Interviewer: Which surface does the binder cover on the target, Immunity protein 8 from Paenibacillus?

The target sequence is: MSISSFIVFECKNSPSACNLLNSIRTLCTKVNMFFDSDDEKYDIEGELKYTRIYISDKPFKEDYVRTISFSVHDEPYDFQIVTFDWDNMKNEYFKAIVSDDFDGNEDLLFQFLFALLHEYSDAKVWMEEDWFYTFPDLERIKDSYNNSWCYIDPINI

The starting minibinder, 83 residues long, is: QRYAGMSDDEIIDELAEEFEEIQEERRYKINYPEAELRNILRYVMREVRRRNGWGPGENREELAEEVAEEMIRVLDEVDRSLR

Predicted structure:
């Protein structure tokens, strides 16, 4: 079964795609991860609405480079806003960042998400299950790290 | 008839595969990954049901057809918003 990784923000706290892109570029430098981006799409007013980003633990020009890609979004369409039946708060969330190509690279995904949620501590990770991973959840996972981390309800970790 | 024996998730998976090709054929500016196509289709399926007053399991063939049509409208709208 293939699962996807979504980084969601409460709609009232959602950063722009431009700010996300700039923050991700900066944080990758700080934590020795390699970053690239392409496929930028702009609305008619010139605001960034969509881009693809690429994350690795080695320079992209080297041999045997493993890579995870994500799409980054700005303007919320109704389909990018979701509420979760299992979430007691019933908040509206914006699905800002999406990846579905991390299979076999769960450790690289964890490194990136830990750095990202350290910067955006109100963001949550959703793996299409009935739970979130919060930054405190990622902190606990880091303490006893296992590559199966994103397949297990954090309450059981 | 094609969809009569399928669950919602099976319909979504099949349509997502079709829309991976459709978005390329239509030359949309954004080429969504499969995960996003599935999530857009889930949203569209809920909206199609709500508009028609259909309950779970009702009108599966009509549901799948209307979901596909509405998905086109949604993707066209996104594409028109980009330069």

Designer: It covers several strands, a helical stretch and the surrounding loops. Binder helix 2 lies against the strands, helices 2 and 3 meet at target Phe79, and the binder's tail reaches the target loop from Lys41 to Ile44. All structures and outcomes here are computed predictions, plausible but unverified by measurement. Each trial makes substitutions in the parent sequence, meaning the best binder so far.

Interviewer: The first trial is Val78Met, in helix 3, where valine rests against target Tyr77 and Phe79. Does the variant bind more tightly than the parent sequence?

Designer: No, it is predicted to bind less tightly. Methionine touches the same rings, so the contacts alone don't explain it. Compact valine may simply fit better.

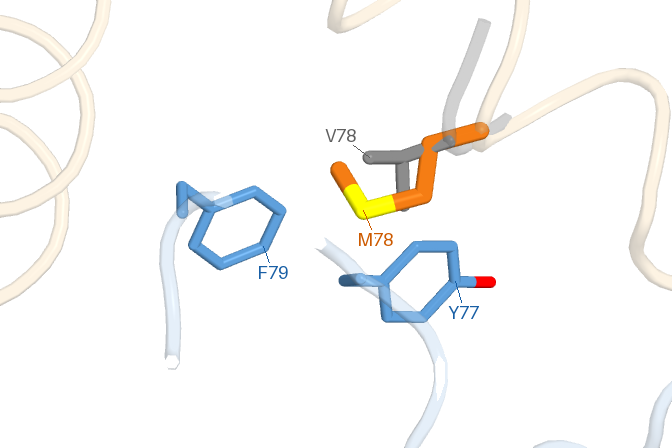
Val78Met beside target Tyr77 and Phe79, with the old side chain gray, the new one orange and target residues blue. These views use one predicted model apiece and draw its polar contacts as dashes; the text follows the consensus of the predictions, so the two can differ.

Interviewer: In the binder's tail, Leu82 lies against target Lys41 and Lys49. Should I expect Leu82His to boost binding?

Designer: No, expect a decline. Histidine instead contacts target Tyr77 and hydrogen-bonds to target Glu75, as binder Tyr32 now does too. Lysine has a long hydrocarbon stem, and leucine's nonpolar contact with those stems is probably worth more.

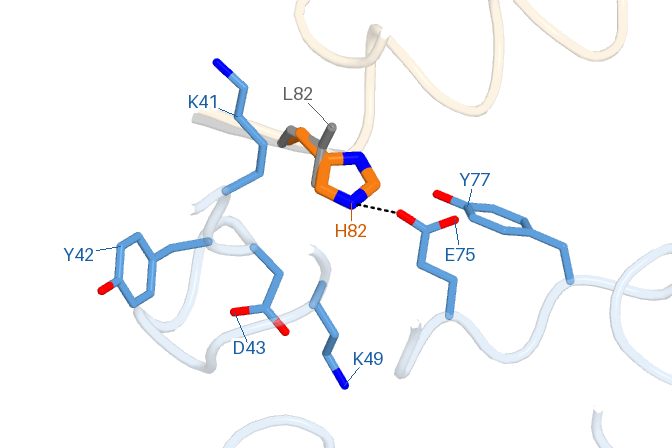
Leu82His with target Lys41, Lys49, Glu75 and Tyr77.

Interviewer: Arg38Trp + Leu82Glu replaces that leucine along with a helix 2 arginine that grazes target Ser2. Is this a better binder?

Designer: No, it is predicted to be far poorer, and the model cannot place it reliably. Losing leucine plausibly contributes, but its effect can't be separated from that of the bulky tryptophan.

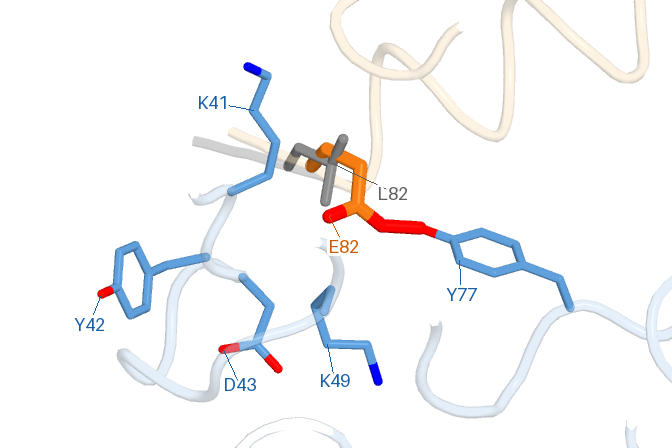
Leu82Glu with target Lys41, Asp43 and Lys49.

Interviewer: Binder Ser81, at the end of helix 3, hydrogen-bonds to target Tyr77. Does Ser81Asp reduce binding?

Designer: No, it increases predicted binding and joins the parent sequence. Aspartate keeps that bond and adds a backbone-to-backbone one with target Ile44, while binder Glu77 settles against target Tyr77. A carboxylate is a good partner for a tyrosine hydroxyl and may help position the tail.

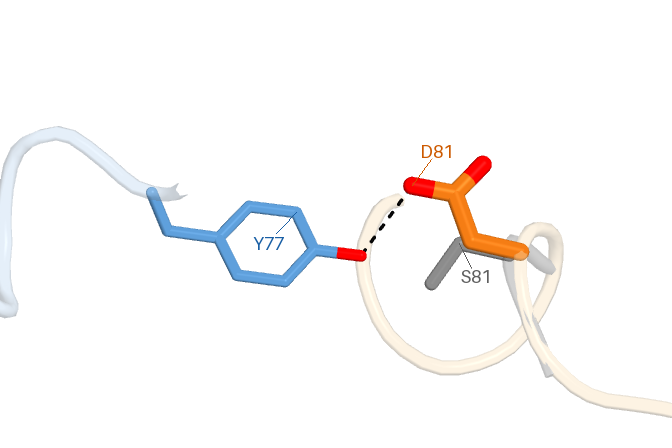
Ser81Asp beside target Tyr77.

Interviewer: Next is Ile40Tyr + Arg83Phe. The isoleucine, in helix 2, contacts target Phe79. The terminal arginine pairs backbones with target Tyr42 and touches target Asp43. Does this variant bind more tightly?

Designer: No, far less tightly in the prediction, with no dependable bound arrangement. Tyrosine may crowd target Phe79, though either substitution could be responsible.

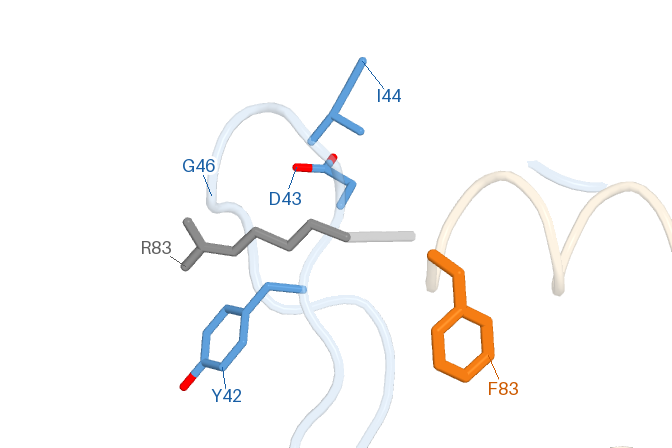
Arg83Phe laid onto the earlier design's pose, with target Tyr42, Asp43 and Ile44.

Interviewer: Binder Pro33, in the loop before helix 2, only brushes target Tyr50, Arg52, Ser71 and Asp100. Should I expect a boost from Pro33Ser?

Designer: Yes, a boost is predicted, and serine is carried forward. It hydrogen-bonds to target Asp100, and binder Asn39 gains a bond to target Lys95. Proline has no hydrogen-bond donor, so supplying one beside that carboxylate probably helps.

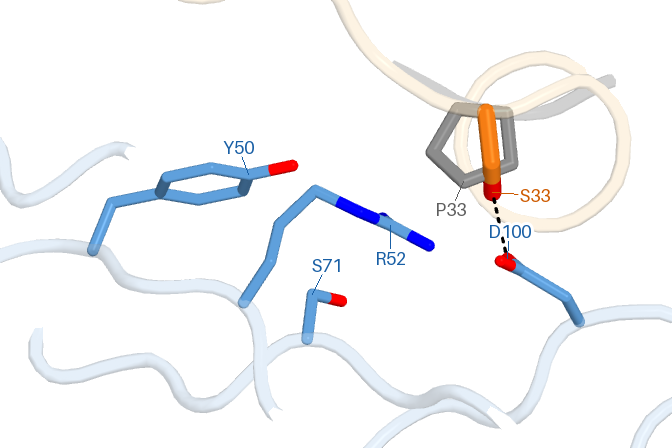
Pro33Ser among target Tyr50, Arg52, Ser71 and Asp100.

Interviewer: Glu77Asp shortens the helix 3 glutamate that leans on target Tyr77. Is that version a better binder?

Designer: No, the two are predicted to be on par, so glutamate stays. Aspartate hardly reaches the ring, which suggests that this contact contributes little.

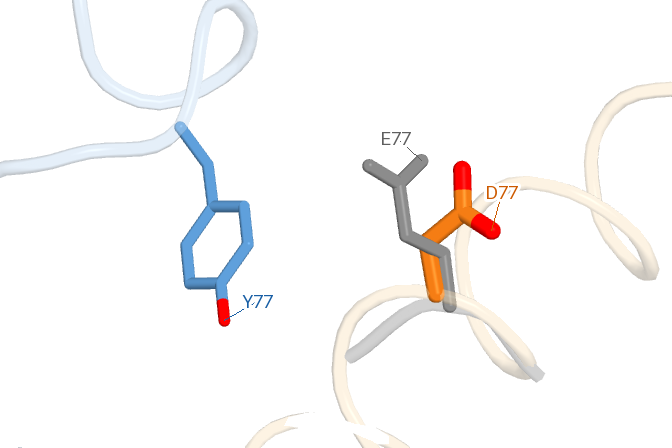
Glu77Asp beside target Tyr77.

Interviewer: Ser33Asp replaces the serine bonded to target Asp100. Does it reduce binding?

Designer: Yes, it reduces modelled binding. Aspartate forms a salt bridge with target Arg52, but also sits close to the negative charge of target Asp100. Repulsion and the lost hydrogen bond probably outweigh the bridge.

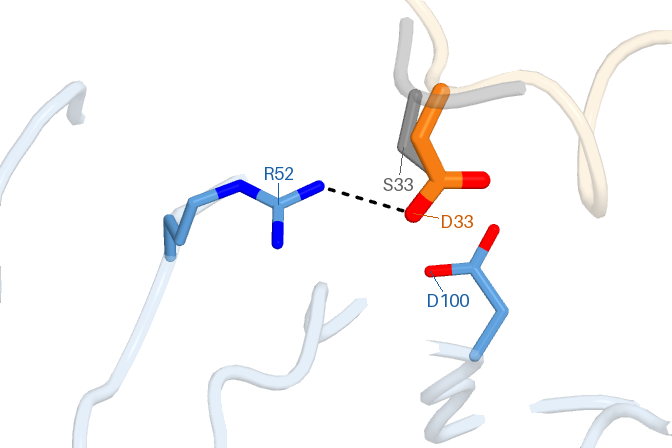
Ser33Asp with target Arg52 and Asp100.

Interviewer: And with Ser33Ile in place of that same hydrogen-bonding serine, is binding tighter?

Designer: No, it is predicted to be far weaker, with no trustworthy placement on the target. A branched, nonpolar side chain likely suits this charged spot poorly, since it can bond to neither target Arg52 nor Asp100.

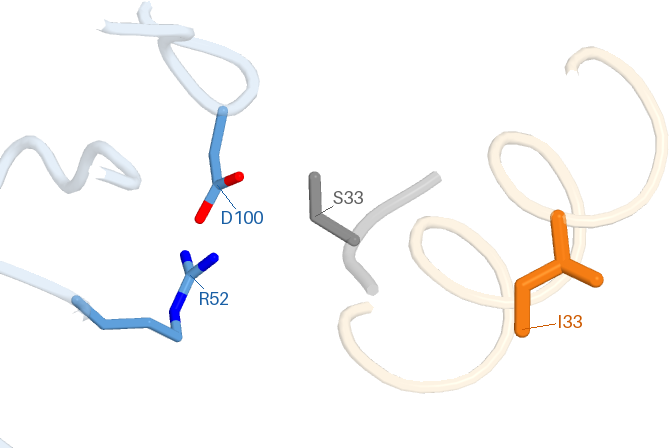
Ser33Ile laid onto the earlier design's pose, with target Arg52 and Asp100.

Interviewer: In the same binder loop, Tyr32 rests on target Tyr50 and hydrogen-bonds to target Glu75. Should Tyr32Phe boost binding?

Designer: No, expect a decline. Lacking the hydroxyl, the ring contacts target His73 instead. Binder Ser33 also loses its bond to target Asp100, and binder Asn39 its packing against target Lys95, so tyrosine may help seat this whole stretch.

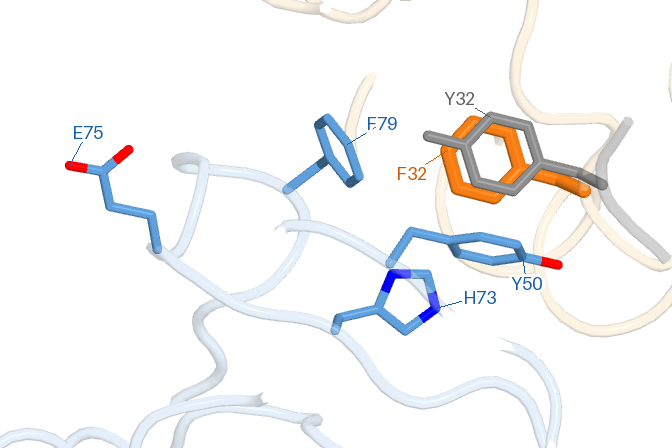
Tyr32Phe with target Tyr50, His73 and Glu75.

Interviewer: Now Glu36Asp + Arg83Val. The glutamate, in helix 2, hydrogen-bonds to target Tyr50, Ser71 and His73, touches target Val98, and forms a salt bridge with target Arg52 while lying near target Asp100. The arginine still contacts target Tyr42 and Asp43. Is this a better binder?

Designer: Yes, it is predicted to be better, and both substitutions enter the parent sequence. Aspartate keeps the bonds to target Ser71 and His73, giving up the salt bridge but escaping the like charge. Valine keeps the arginine's contacts and adds target Ile44, although binder Asp81 loses its backbone bond there. Less repulsion, better nonpolar packing or both could explain the gain.

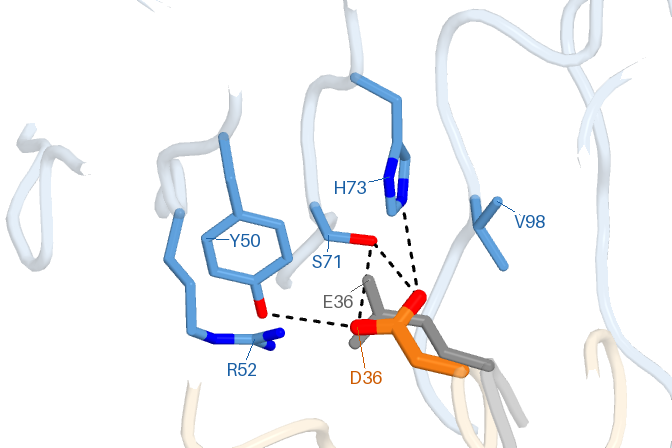
Glu36Asp among target Tyr50, Arg52, Ser71, His73 and Val98.

Interviewer: Binder Arg42, in helix 2, forms a salt bridge with target Glu128. Does Arg42Tyr reduce binding?

Designer: Yes, predicted binding falls. Tyrosine finds no lasting partner, and the bond from binder Ser33 to target Asp100 disappears too. A neutral ring presumably cannot replace arginine's positive charge.

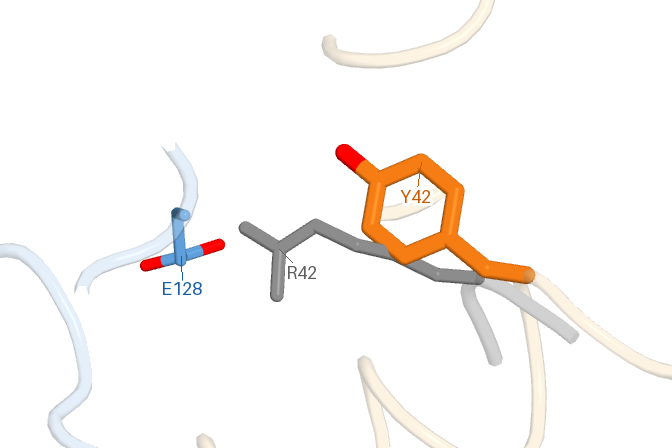
Arg42Tyr with target Glu128.

Interviewer: Tyr43Phe + Leu82Asn changes a helix 2 tyrosine lying on target Asp78 and Phe79, and the leucine lying on target Lys49. Does the variant bind more tightly?

Designer: No, it is computed to bind far less tightly. Phenylalanine keeps the tyrosine's contacts, whereas asparagine only skims the target, and binder Ser33 and Glu77 lose their contacts. That points toward the leucine's loss, but the missing tyrosine hydroxyl could matter too.

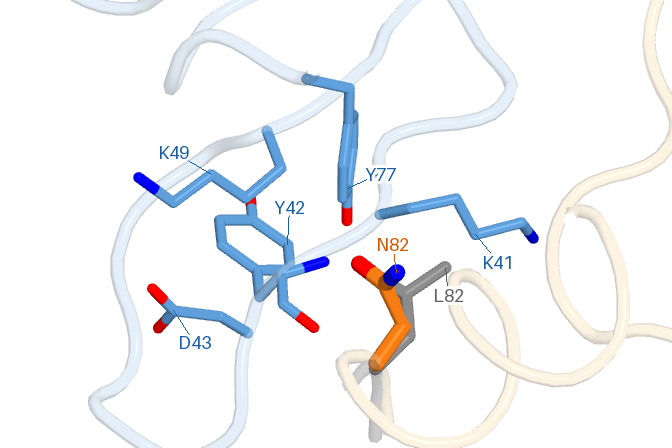
Leu82Asn with target Tyr42, Asp43, Lys49 and Tyr77.

Interviewer: Binder Asn39, in helix 2, touches target Phe6 and hydrogen-bonds to target Gln80 and Lys95. Should I expect Asn39Gln to boost binding?

Designer: No, expect no change, and asparagine stays. The longer amide keeps the same partners, so either length seems to fit. Binder Tyr32 loses its bond to target Glu75 at no evident cost.

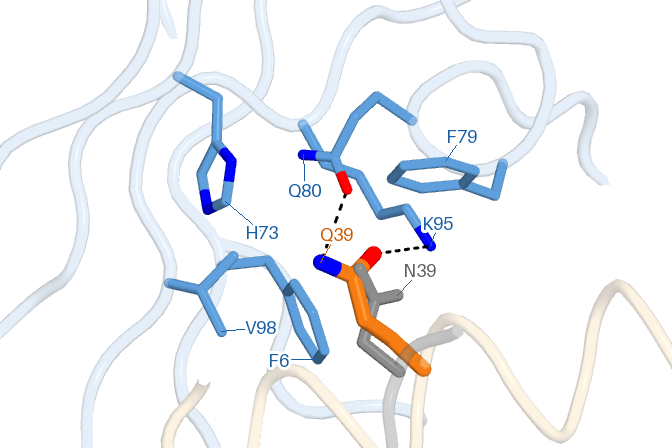
Asn39Gln with target Phe6, Gln80 and Lys95.

Interviewer: Binder Val83 pairs backbones with target Tyr42 and lies against target Tyr42, Asp43 and Ile44. Is the Val83Pro version a better binder?

Designer: No, they are on par in the model, and valine remains. Proline has no backbone NH to donate, but still contacts target Asp43 and Ile44. Binder Leu82 also slips off target Lys49. The contacts don't explain why these losses are tolerated.

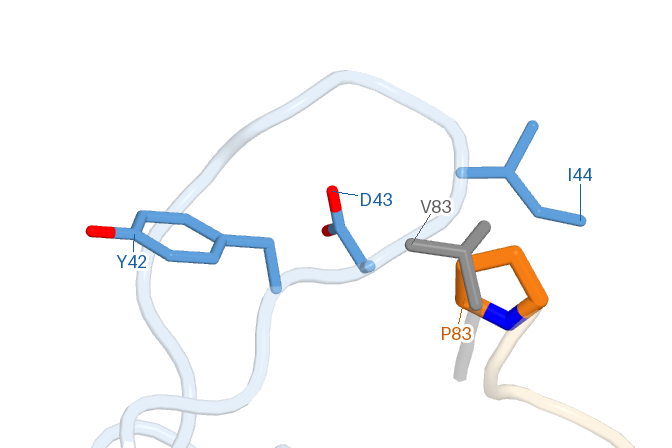
Val83Pro with target Tyr42, Asp43 and Ile44.

Interviewer: Glu77Lys reverses the charge of the glutamate resting on target Tyr77. Does that reduce binding?

Designer: No, predicted binding holds, and the parent sequence is unchanged. Lysine makes no persistent contact with the target, again suggesting that this position matters little.

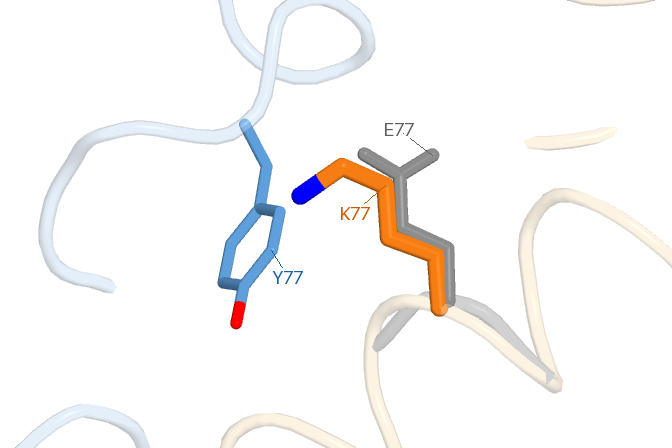
Glu77Lys with target Tyr77.

Interviewer: Tyr32Glu replaces the tyrosine that meets target Tyr50 and Glu75. Does this variant bind more tightly?

Designer: No, far less tightly by prediction, and its position on the target becomes uncertain. Glutamate probably both forfeits the aromatic packing and brings a negative charge toward target Glu75.

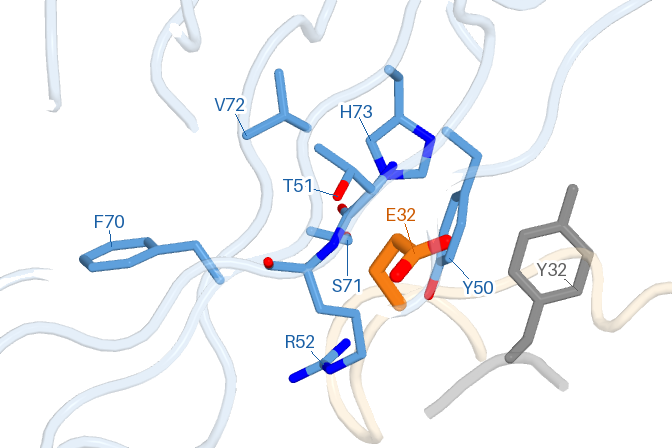
Tyr32Glu laid onto the earlier design's pose, with target Tyr50, Arg52 and His73.

Interviewer: Leu82Gln puts an amide where leucine contacts target Lys49. Should I expect a boost?

Designer: No, expect a decline. Glutamine makes only glancing contacts, consistent with a preference for a nonpolar side chain here. Elsewhere, target Asp100 trades its bond with binder Ser33 for one with the backbone of binder Ala35, and lies near the like charge of binder Glu34.

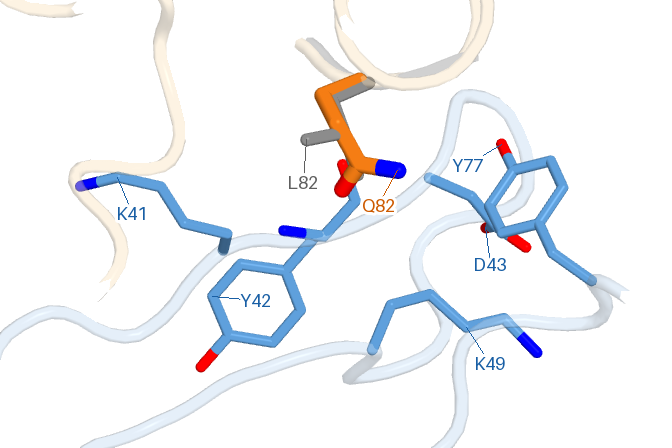
Leu82Gln with target Lys41, Tyr42, Asp43, Lys49 and Tyr77.

Interviewer: Ser33Arg swaps the serine bonded to target Asp100 for a long, positive side chain. Does it reduce binding?

Designer: No, modelled binding holds, though serine is retained. Arginine lies along target Arg52 despite their like charges and hydrogen-bonds to target Ser69, while the backbone of binder Ala35 takes up target Asp100. These gains may offset the losses, which include the bond from binder Tyr32 to target Glu75.

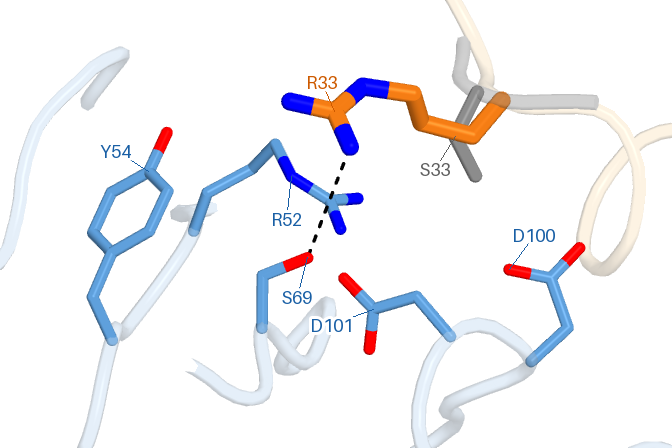
Ser33Arg with target Arg52, Ser69 and Asp100.

Interviewer: Which design is best overall?

Designer: The one carrying Pro33Ser + Glu36Asp + Ser81Asp + Arg83Val. It is predicted to bind far better than the starting design, with a confidently modelled interface.

Its sequence is: QRYAGMSDDEIIDELAEEFEEIQEERRYKINYSEADLRNILRYVMREVRRRNGWGPGENREELAEEVAEEMIRVLDEVDRDLV

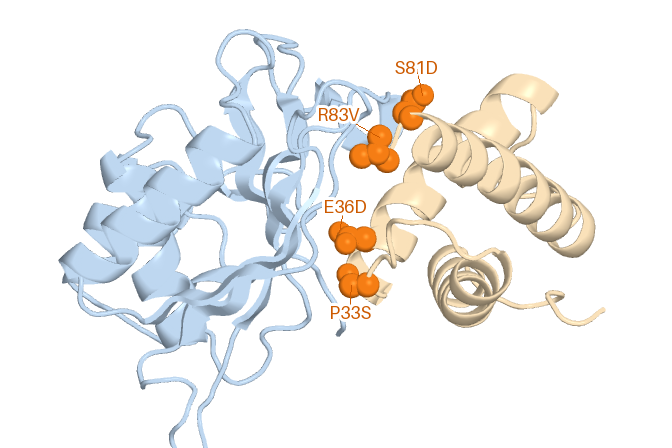
The final complex, with the target pale blue, the binder pale orange and side chains that differ from the start as orange spheres.

Interviewer: So what does this target want from a binder?

Designer: The predictions favor a hydrophobic patch, binder Ile40, Tyr43, Val74 and Val78, around target Phe79, with well-matched polar groups nearby. On the binder, these are Asp36 for target Ser71 and His73, an amide at 39 for target Gln80 and Lys95, Arg42 for target Glu128, and Asp81 for target Tyr77.

In the binder's loop they favor tyrosine at 32, although its bond to target Glu75 is not always needed, and a hydrogen-bond donor at 33, either serine or arginine. In its tail they favor leucine at 82 and valine or proline at 83, bearing in mind that Val83 and Asp36 share one gain. Binder position 77 tolerates either charge.

They argue against methionine at 78, aspartate or isoleucine at 33, phenylalanine or especially glutamate at 32, tyrosine at 42, and polar replacements at 82. A new hydrogen bond or salt bridge may not improve predicted binding if it costs nonpolar packing or brings two carboxylates together.